# Tuning a nanobody against a DUF2007 protein

The target is a DUF2007 domain-containing protein from Burkholderiales, possibly a single domain of it. Its site consists of helical surfaces and adjoining loops.

Target sequence: MEMVPIYTCLSESEAVVITSMMTAYDIDFLISNKHFGTMYPGVISTGLSEQILLVREDQVDIAKELLRSFIEHKDEN

Starting binder, a 120-residue nanobody: QVQLQESGGGLVQPGGSLRLSCTASESISNFNILGWYRQISGKERELVARIYDAIDMSDYSDSVKGRFTITRDNTKNTVYLQMNSLKRGDTAVYYCNARRNVGGRPEDIWGQGTQVTVSS

A model of the two together, with the target as the first chain:
Amino acid sequence: MEMVPIYTCLSESEAVVITSMMTAYDIDFLISNKHFGTMYPGVISTGLSEQILLVREDQVDIAKELLRSFIEHKDEN
Amino acid sequence: QVQLQESGGGLVQPGGSLRLSCTASESISNFNILGWYRQISGKERELVARIYDAIDMSDYSDSVKGRFTITRDNTKNTVYLQMNSLKRGDTAVYYCNARRNVGGRPEDIWGQGTQVTVSS
Repeated sequence: MEMVPIYTCLSESEAVVITSMMTAYDIDFLISNKHFGTMYPGVISTGLSEQILLVREDQVDIAKELLRSFIEHKDEN
Repeated sequence: QVQLQESGGGLVQPGGSLRLSCTASESISNFNILGWYRQISGKERELVARIYDAIDMSDYSDSVKGRFTITRDNTKNTVYLQMNSLKRGDTAVYYCNARRNVGGRPEDIWGQGTQVTVSS
């Protein structure tokens, strides 16, 4: 079973919320940290990195629809 | 305490149909996932079908696709499993499951199970 990247989180707070949602809906997921250090040493100033959400390949469609539903609710703010 | 009560199990001939019902002691709209699992004798409990509150999608195991249908009725606090074209291999104890996130932790509620026996 392969893990498929489906979303890049732009902040730590977004990653926490998305992780909680994936857990609540029983999605098998991973968070992978992507680091610019190998390309641009010293550009990463705080230890922050892109957090990439990967999900099990047979849950990609469900996970994407959950993300779409979640983003629509956030837009009301 | 949330409780789930299954009904509708029984003895049926191959090719027959049954409808399982699962009634919750509180609103089923309070749960993120509602589903049916089964335990075939000598095996681990396995997913049969699940339905999600936030999206219009249902999930089925390959062994039941096209034969079983999960639905819900929020007004009756009930989730159903319509089982058609039953086979001897569908003989199992069927469990209702409801899942929600309470205070950041997943909570799974299980029914006591209902026996389905496919035999002639």

Nothing here is measured: every structure and every effect on binding is a model's prediction. Numbering runs sequentially along each chain rather than following an antibody scheme. All mutations are in the binder, whose binding loops are CDR1, CDR2 and CDR3. Each trial is compared with the reference, the best design so far.

## Trial 1

Problem: In CDR1, Leu34 has no steady target contact, while CDR2's Ala54 rests against target Tyr25. True or false: p.Leu34Ile with p.Ala54Leu weakens predicted binding.

Solution: False, predicted binding strengthens, and this becomes the reference. Ile34 makes no contact either, but Leu54 reaches target Tyr25, Leu66 and Ser69, with a backbone hydrogen bond to Ser69. Binder Arg99 gains a hydrogen bond to target Ala24's backbone. Leucine plausibly fills a hydrophobic patch better, though it is not tested alone.

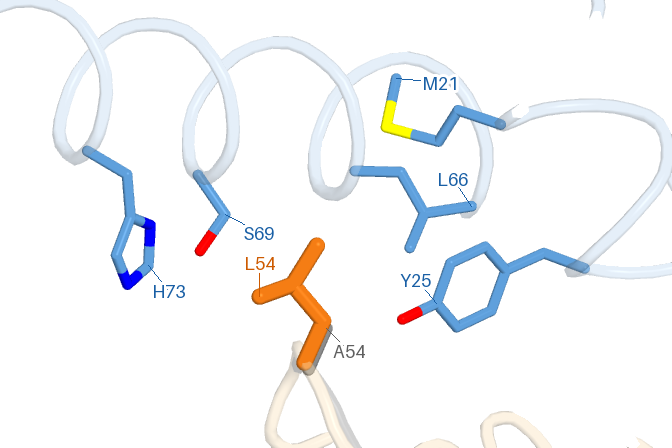
The p.Ala54Leu mutation near target Tyr25, Leu66 and Ser69, with the old side chain gray, the new one orange and target residues blue. Here and below, any dashes link polar atoms that lie close in one sampled model; some don't hold up in repeat predictions, and the text doesn't count them.

## Trial 2

Problem: CDR2's Met57 lies against target Asp61, Ile62 and Glu65. In CDR3, Arg99 hydrogen-bonds to the target backbone at Thr23 and Ala24 and touches Asp26, while Asn101 bonds to target Ser20 and touches Ala24. True or false: p.Met57His, p.Arg99Trp and p.Asn101Ile would boost predicted affinity.

Solution: False; predicted affinity stays about level, and the reference stands. The binder docks differently, with His57 at target Glu2 and Glu57, Trp99 at Ile6 and Lys64, and Ile101 at Tyr7. The tie therefore says little about the original site.

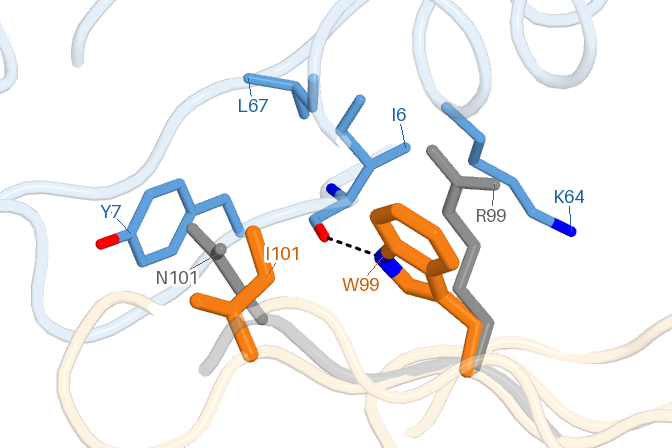
The p.Arg99Trp and p.Asn101Ile mutations near target Ile6, Tyr7 and Lys64, with the old binder laid onto the new pose.

## Trial 3

Problem: Asn101 contacts target Ser20 and Ala24, while CDR3's Arg105 has no steady partner. Would p.Asn101Ser with p.Arg105Ile be worth keeping for predicted binding?

Solution: Yes, predicted binding improves, and the reference takes both. Ser101 only grazes target Ala24, and Ile105 has no lasting contact, so the contacts do not explain the gain.

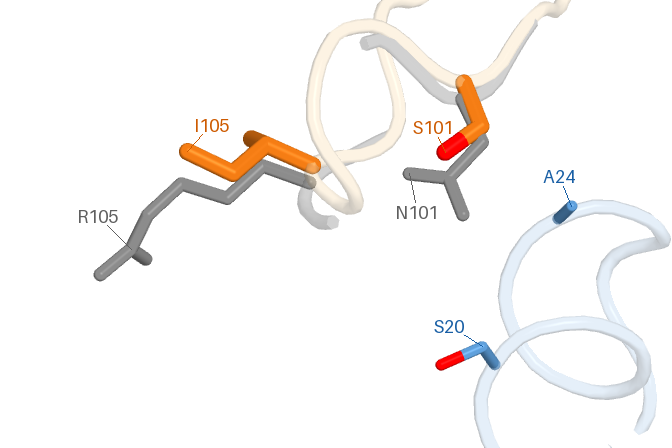
The p.Asn101Ser and p.Arg105Ile mutations, with target Ser20 and Ala24.

## Trial 4

Problem: CDR2's Arg50 forms a salt bridge with target Asp26, which Arg99 also touches while bonding to the nearby backbone. Verdict on p.Arg50Phe with p.Arg99Asn?

Solution: Strongly detrimental to predicted binding. The pose changes, leaving Phe50 without a partner and Asn99 hydrogen-bonded to target Lys34. Removing the positive charges around target Asp26 probably costs an anchor.

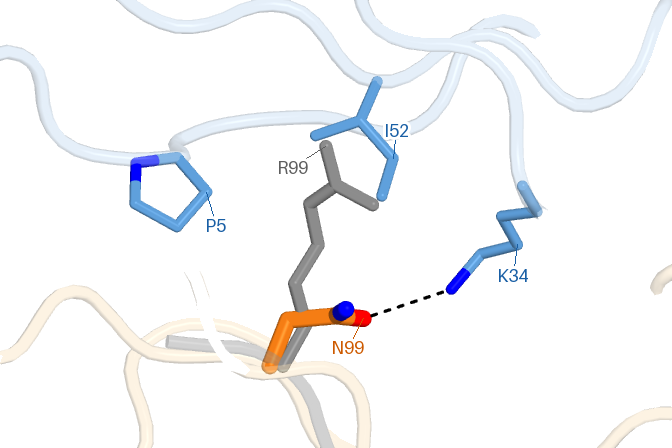
The p.Arg99Asn mutation near target Pro5, Lys34 and Ile52, with the old binder laid onto the new pose.

## Trial 5

Problem: Leu54 sits against target Tyr25, Leu66 and Ser69, and Ser101 brushes target Ala24. Could you please say whether p.Leu54Tyr with p.Ser101Lys is favourable for predicted binding?

Solution: No, it is predicted to be highly unfavourable. The model cannot place the binder reliably. Both replacements are larger, so crowding is possible.

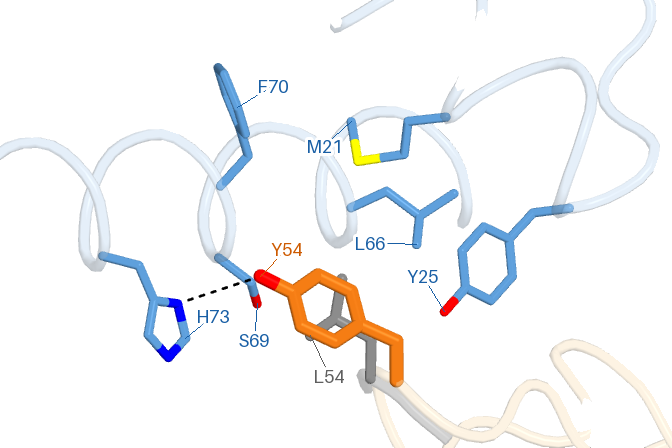
The p.Leu54Tyr mutation near target Tyr25, Leu66 and Ser69.

## Trial 6

Problem: Beside Leu54 and its patch, Ile55 nestles against target Ile62, Glu65 and Leu66. True or false: p.Leu54Phe with p.Ile55Pro weakens predicted binding.

Solution: True, predicted binding weakens. Pro55 keeps isoleucine's partners, but Phe54 retains only target Ser69. Binder Asn32 gains contact with target Ala24, and Arg99 a salt bridge to target Asp26, without making up the loss. The ring may fit poorly, or proline may strain the loop.

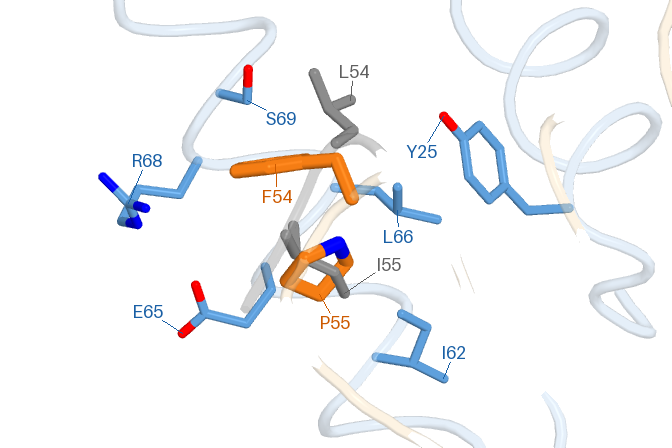
The p.Leu54Phe and p.Ile55Pro mutations near target Tyr25, Ile62, Glu65, Leu66 and Ser69.

## Trial 7

Problem: CDR2's Asp53 touches and hydrogen-bonds to target Tyr25. In CDR3, Pro106 rests on target Thr23, and Asp108 has no steady contact. True or false: p.Asp53Ile, p.Pro106Val and p.Asp108Asn would boost predicted affinity.

Solution: True, predicted affinity rises, and this becomes the reference. Ile53 and Asn108 have no steady partners, Val106 skims target Thr23, and Leu54 loses target Leu66. However, Asn32 now meets target Ala24, and Arg99 forms a salt bridge with target Asp26. Those gains also appear in trial 6, so they cannot be the whole explanation. Shedding negative charge near an acidic site may help.

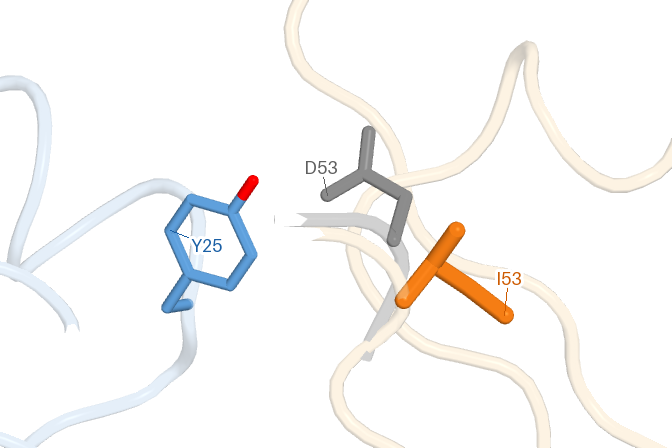
The p.Asp53Ile mutation beside target Tyr25.

## Trial 8

Problem: Leu54 now touches target Tyr25 and Ser69, and Met57 covers target Asp61, Ile62 and Glu65. Would p.Leu54Phe with p.Met57Glu be worth keeping for predicted binding?

Solution: No, predicted binding declines sharply, and no dependable pose emerges. Glutamate may be repelled by target Asp61 and Glu65, although Phe54 is also suspect.

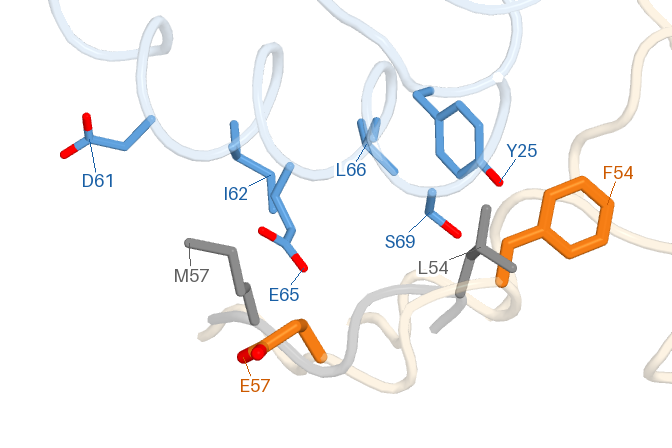
The p.Leu54Phe and p.Met57Glu mutations near target Tyr25, Asp61, Ile62, Glu65 and Ser69.

## Trial 9

Problem: Neither Ile34 nor CDR2's Ser58 steadily touches the target. Verdict on p.Ile34Met with p.Ser58Ala?

Solution: Neutral for predicted binding, so the reference stays. The new residues also make no lasting contact, which probably explains the tolerance.

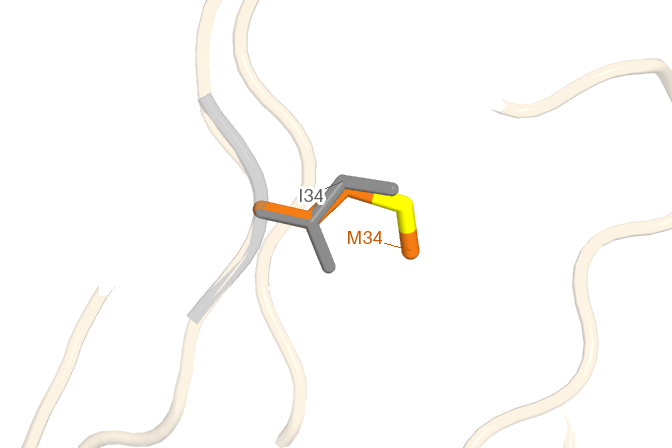
The p.Ile34Met mutation, with no target residue close enough to draw.

## Trial 10

Problem: Arg50 pairs with target Asp26, and Val106 lightly touches target Thr23. Could you say whether p.Arg50His with p.Val106Ala is favourable for predicted binding?

Solution: No, the prediction is much worse, with no trustworthy pose. Histidine is shorter and mostly uncharged, so it probably cannot sustain the salt bridge. Ala106 may also contribute.

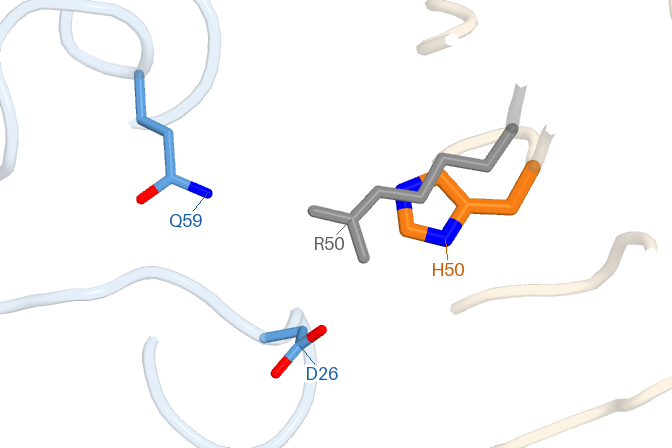
The p.Arg50His mutation near target Asp26 and Gln59.

## Trial 11

Problem: CDR2's Tyr52 lies against target Tyr25 and Ile62, and Ser101 now rests on target Ala24. True or false: p.Tyr52His with p.Ser101Ala weakens predicted binding.

Solution: True, predicted binding is far weaker, and the pose is uncertain. A smaller, more polar ring may fail to span tyrosine's partners, though the lost serine hydroxyl could matter too.

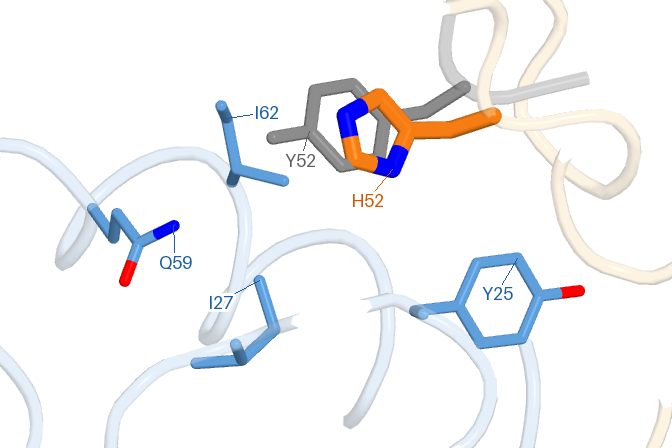
The p.Tyr52His mutation near target Tyr25, Ile27, Gln59 and Ile62.

## Trial 12

Problem: Tyr52 spans target Tyr25 and Ile62, while Val106 grazes target Thr23. True or false: p.Tyr52Leu with p.Val106Leu would boost predicted affinity.

Solution: False; predicted affinity falls steeply. Leu52 keeps target Tyr25 but misses Ile62. Leu106 only brushes target Thr23 and Ala24, and Ser101 loses Ala24. This suggests position 52 needs reach as well as hydrophobicity.

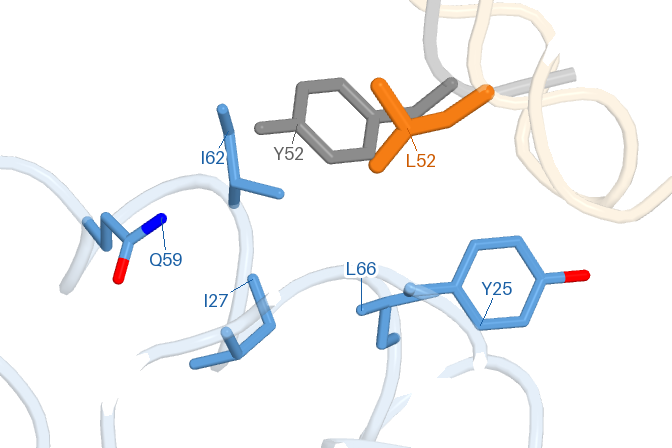
The p.Tyr52Leu mutation near target Tyr25, Ile62 and Leu66.

## Trial 13

Problem: Tyr52 touches target Tyr25 and Ile62, Met57 covers the stretch from target Asp61 to Glu65, and Arg99 holds target Asp26 and the preceding backbone. Would p.Tyr52Leu, p.Met57Phe and p.Arg99Tyr be worth keeping for predicted binding?

Solution: No, predicted binding drops greatly, and the model settles on no pose. Disturbing several central contacts together is the likely cause.

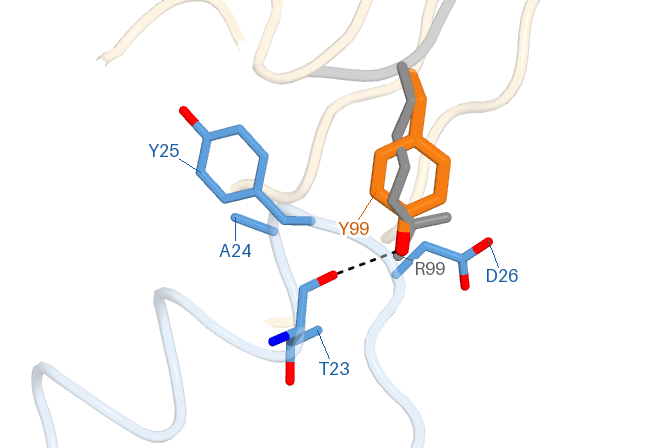
The p.Arg99Tyr mutation near target Thr23, Ala24, Tyr25 and Asp26.

## Trial 14

Problem: Leu54 touches target Tyr25 and Ser69, and Arg99 grips target Thr23, Ala24 and Asp26. Verdict on p.Leu54Ile with p.Arg99Tyr?

Solution: Very detrimental to predicted binding. The pose shifts, taking Ile54 to target Ile6 and Tyr99 to target Pro5, Lys34 and Ile52. Binder Asn32 loses its hydrogen bond to target Tyr25. As in trials 2 and 4, arginine's charge and hydrogen bonds may be what holds the original pose.

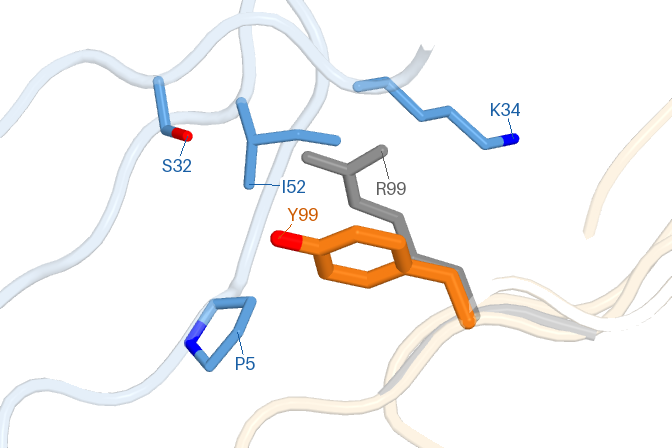
The p.Arg99Tyr mutation near target Pro5, Lys34 and Ile52, with the old binder laid onto the new pose.

## Trial 15

Problem: CDR1's Asn32 touches target Ala24 and hydrogen-bonds to Tyr25. Arg50 pairs with target Asp26, and Tyr52 meets target Tyr25 and Ile62. Could you please say whether p.Asn32Ser, p.Arg50Ser and p.Tyr52Lys are favourable for predicted binding?

Solution: No, they are predicted to be very unfavourable, and no reliable placement results. The serines may be too short, and lysine is probably a poor substitute for an aromatic ring.

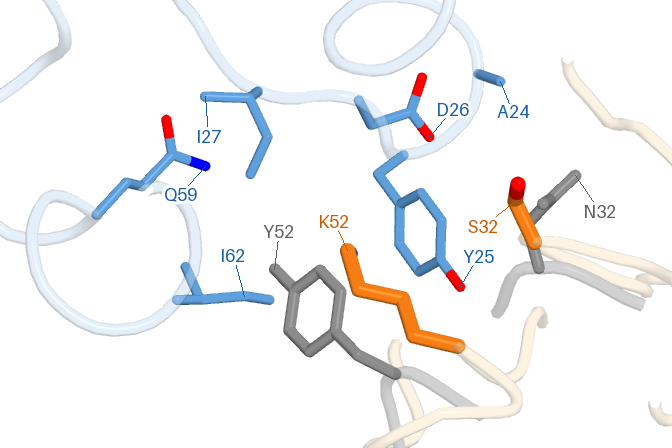
The p.Tyr52Lys and p.Asn32Ser mutations near target Ala24, Tyr25, Asp26 and Ile62.

## Trial 16

Problem: Leu54 rests on target Tyr25 and Ser69, and Val106 skims target Thr23. True or false: p.Leu54Gly with p.Val106Phe weakens predicted binding.

Solution: True, predicted binding is weaker. Gly54 loses contact, although Ile53 gains a backbone hydrogen bond to target Tyr25. Phe106 settles on target Thr23 and Ala24, while Arg99 loses its bonds to their backbone and its packing against Asp26. The ring may displace the arginine.

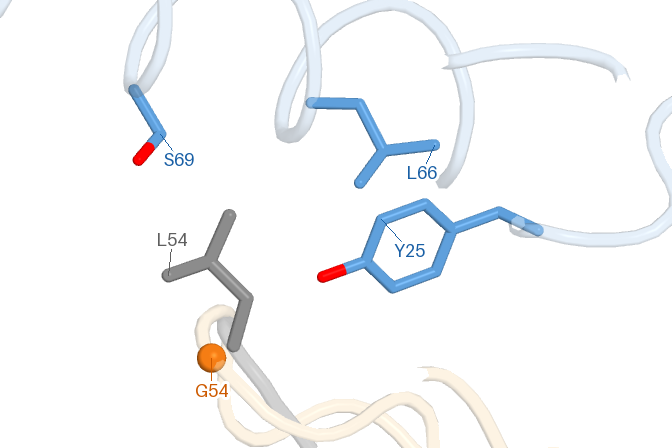
The p.Leu54Gly mutation near target Tyr25, Leu66 and Ser69.

## Trial 17

Problem: Asn32 touches target Ala24 and bonds to Tyr25, while Ile55 sits against target Ile62, Glu65 and Leu66. True or false: p.Asn32Ile with p.Ile55Arg would boost predicted affinity.

Solution: False; predicted affinity goes far down, with no credible pose. Isoleucine's side chain cannot hydrogen-bond, and arginine may suit this largely hydrophobic patch poorly despite target Glu65.

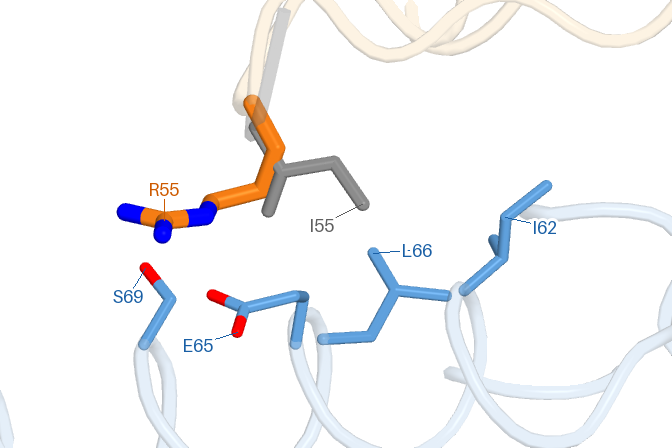
The p.Ile55Arg mutation near target Ile62, Glu65 and Leu66, with the variant laid onto the earlier design's pose.

## What the predictions favor

The best design comes from trial 7. It carries p.Leu34Ile, p.Asp53Ile, p.Ala54Leu, p.Asn101Ser, p.Arg105Ile, p.Pro106Val and p.Asp108Asn. Its modelled interface is confident, and its predicted binding is far better than the starting binder's.

Final sequence: QVQLQESGGGLVQPGGSLRLSCTASESISNFNIIGWYRQISGKERELVARIYILIDMSDYSDSVKGRFTITRDNTKNTVYLQMNSLKRGDTAVYYCNARRSVGGIVENIWGQGTQVTVSS

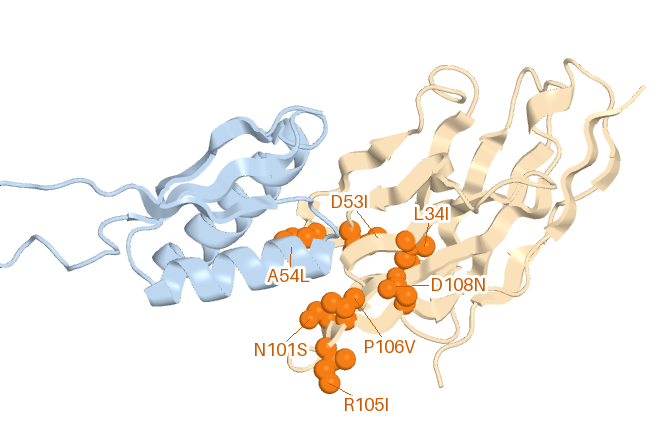
The final complex, with the target pale blue, the binder pale orange and side chains that differ from the start as orange spheres.

Every trial combines mutations, so preferences at single positions are inferences. The predictions favor long, positive side chains at binder positions 50 and 99, where arginines pair with target Asp26 and Arg99 also bonds to the backbone of target Thr23 and Ala24.

Around target Tyr25, they favor a hydrogen-bonding Asn32, a hydrophobic Ile33, an aromatic Tyr52 that also reaches target Ile62, and a medium-sized Leu54 that reaches target Ser69. Nonpolar Ile55 and Met57 cover the helix bearing target Ile62 and Glu65, with binder Asp59 also touching Ile62. A small Ser101 suits target Ala24, while binder positions 34 and 58 appear tolerant.

The predictions argue against removing either arginine, replacing Tyr52, putting rings or glycine at 54, or adding bulk at 106. They also discourage a charge at 55 or an acid at 57.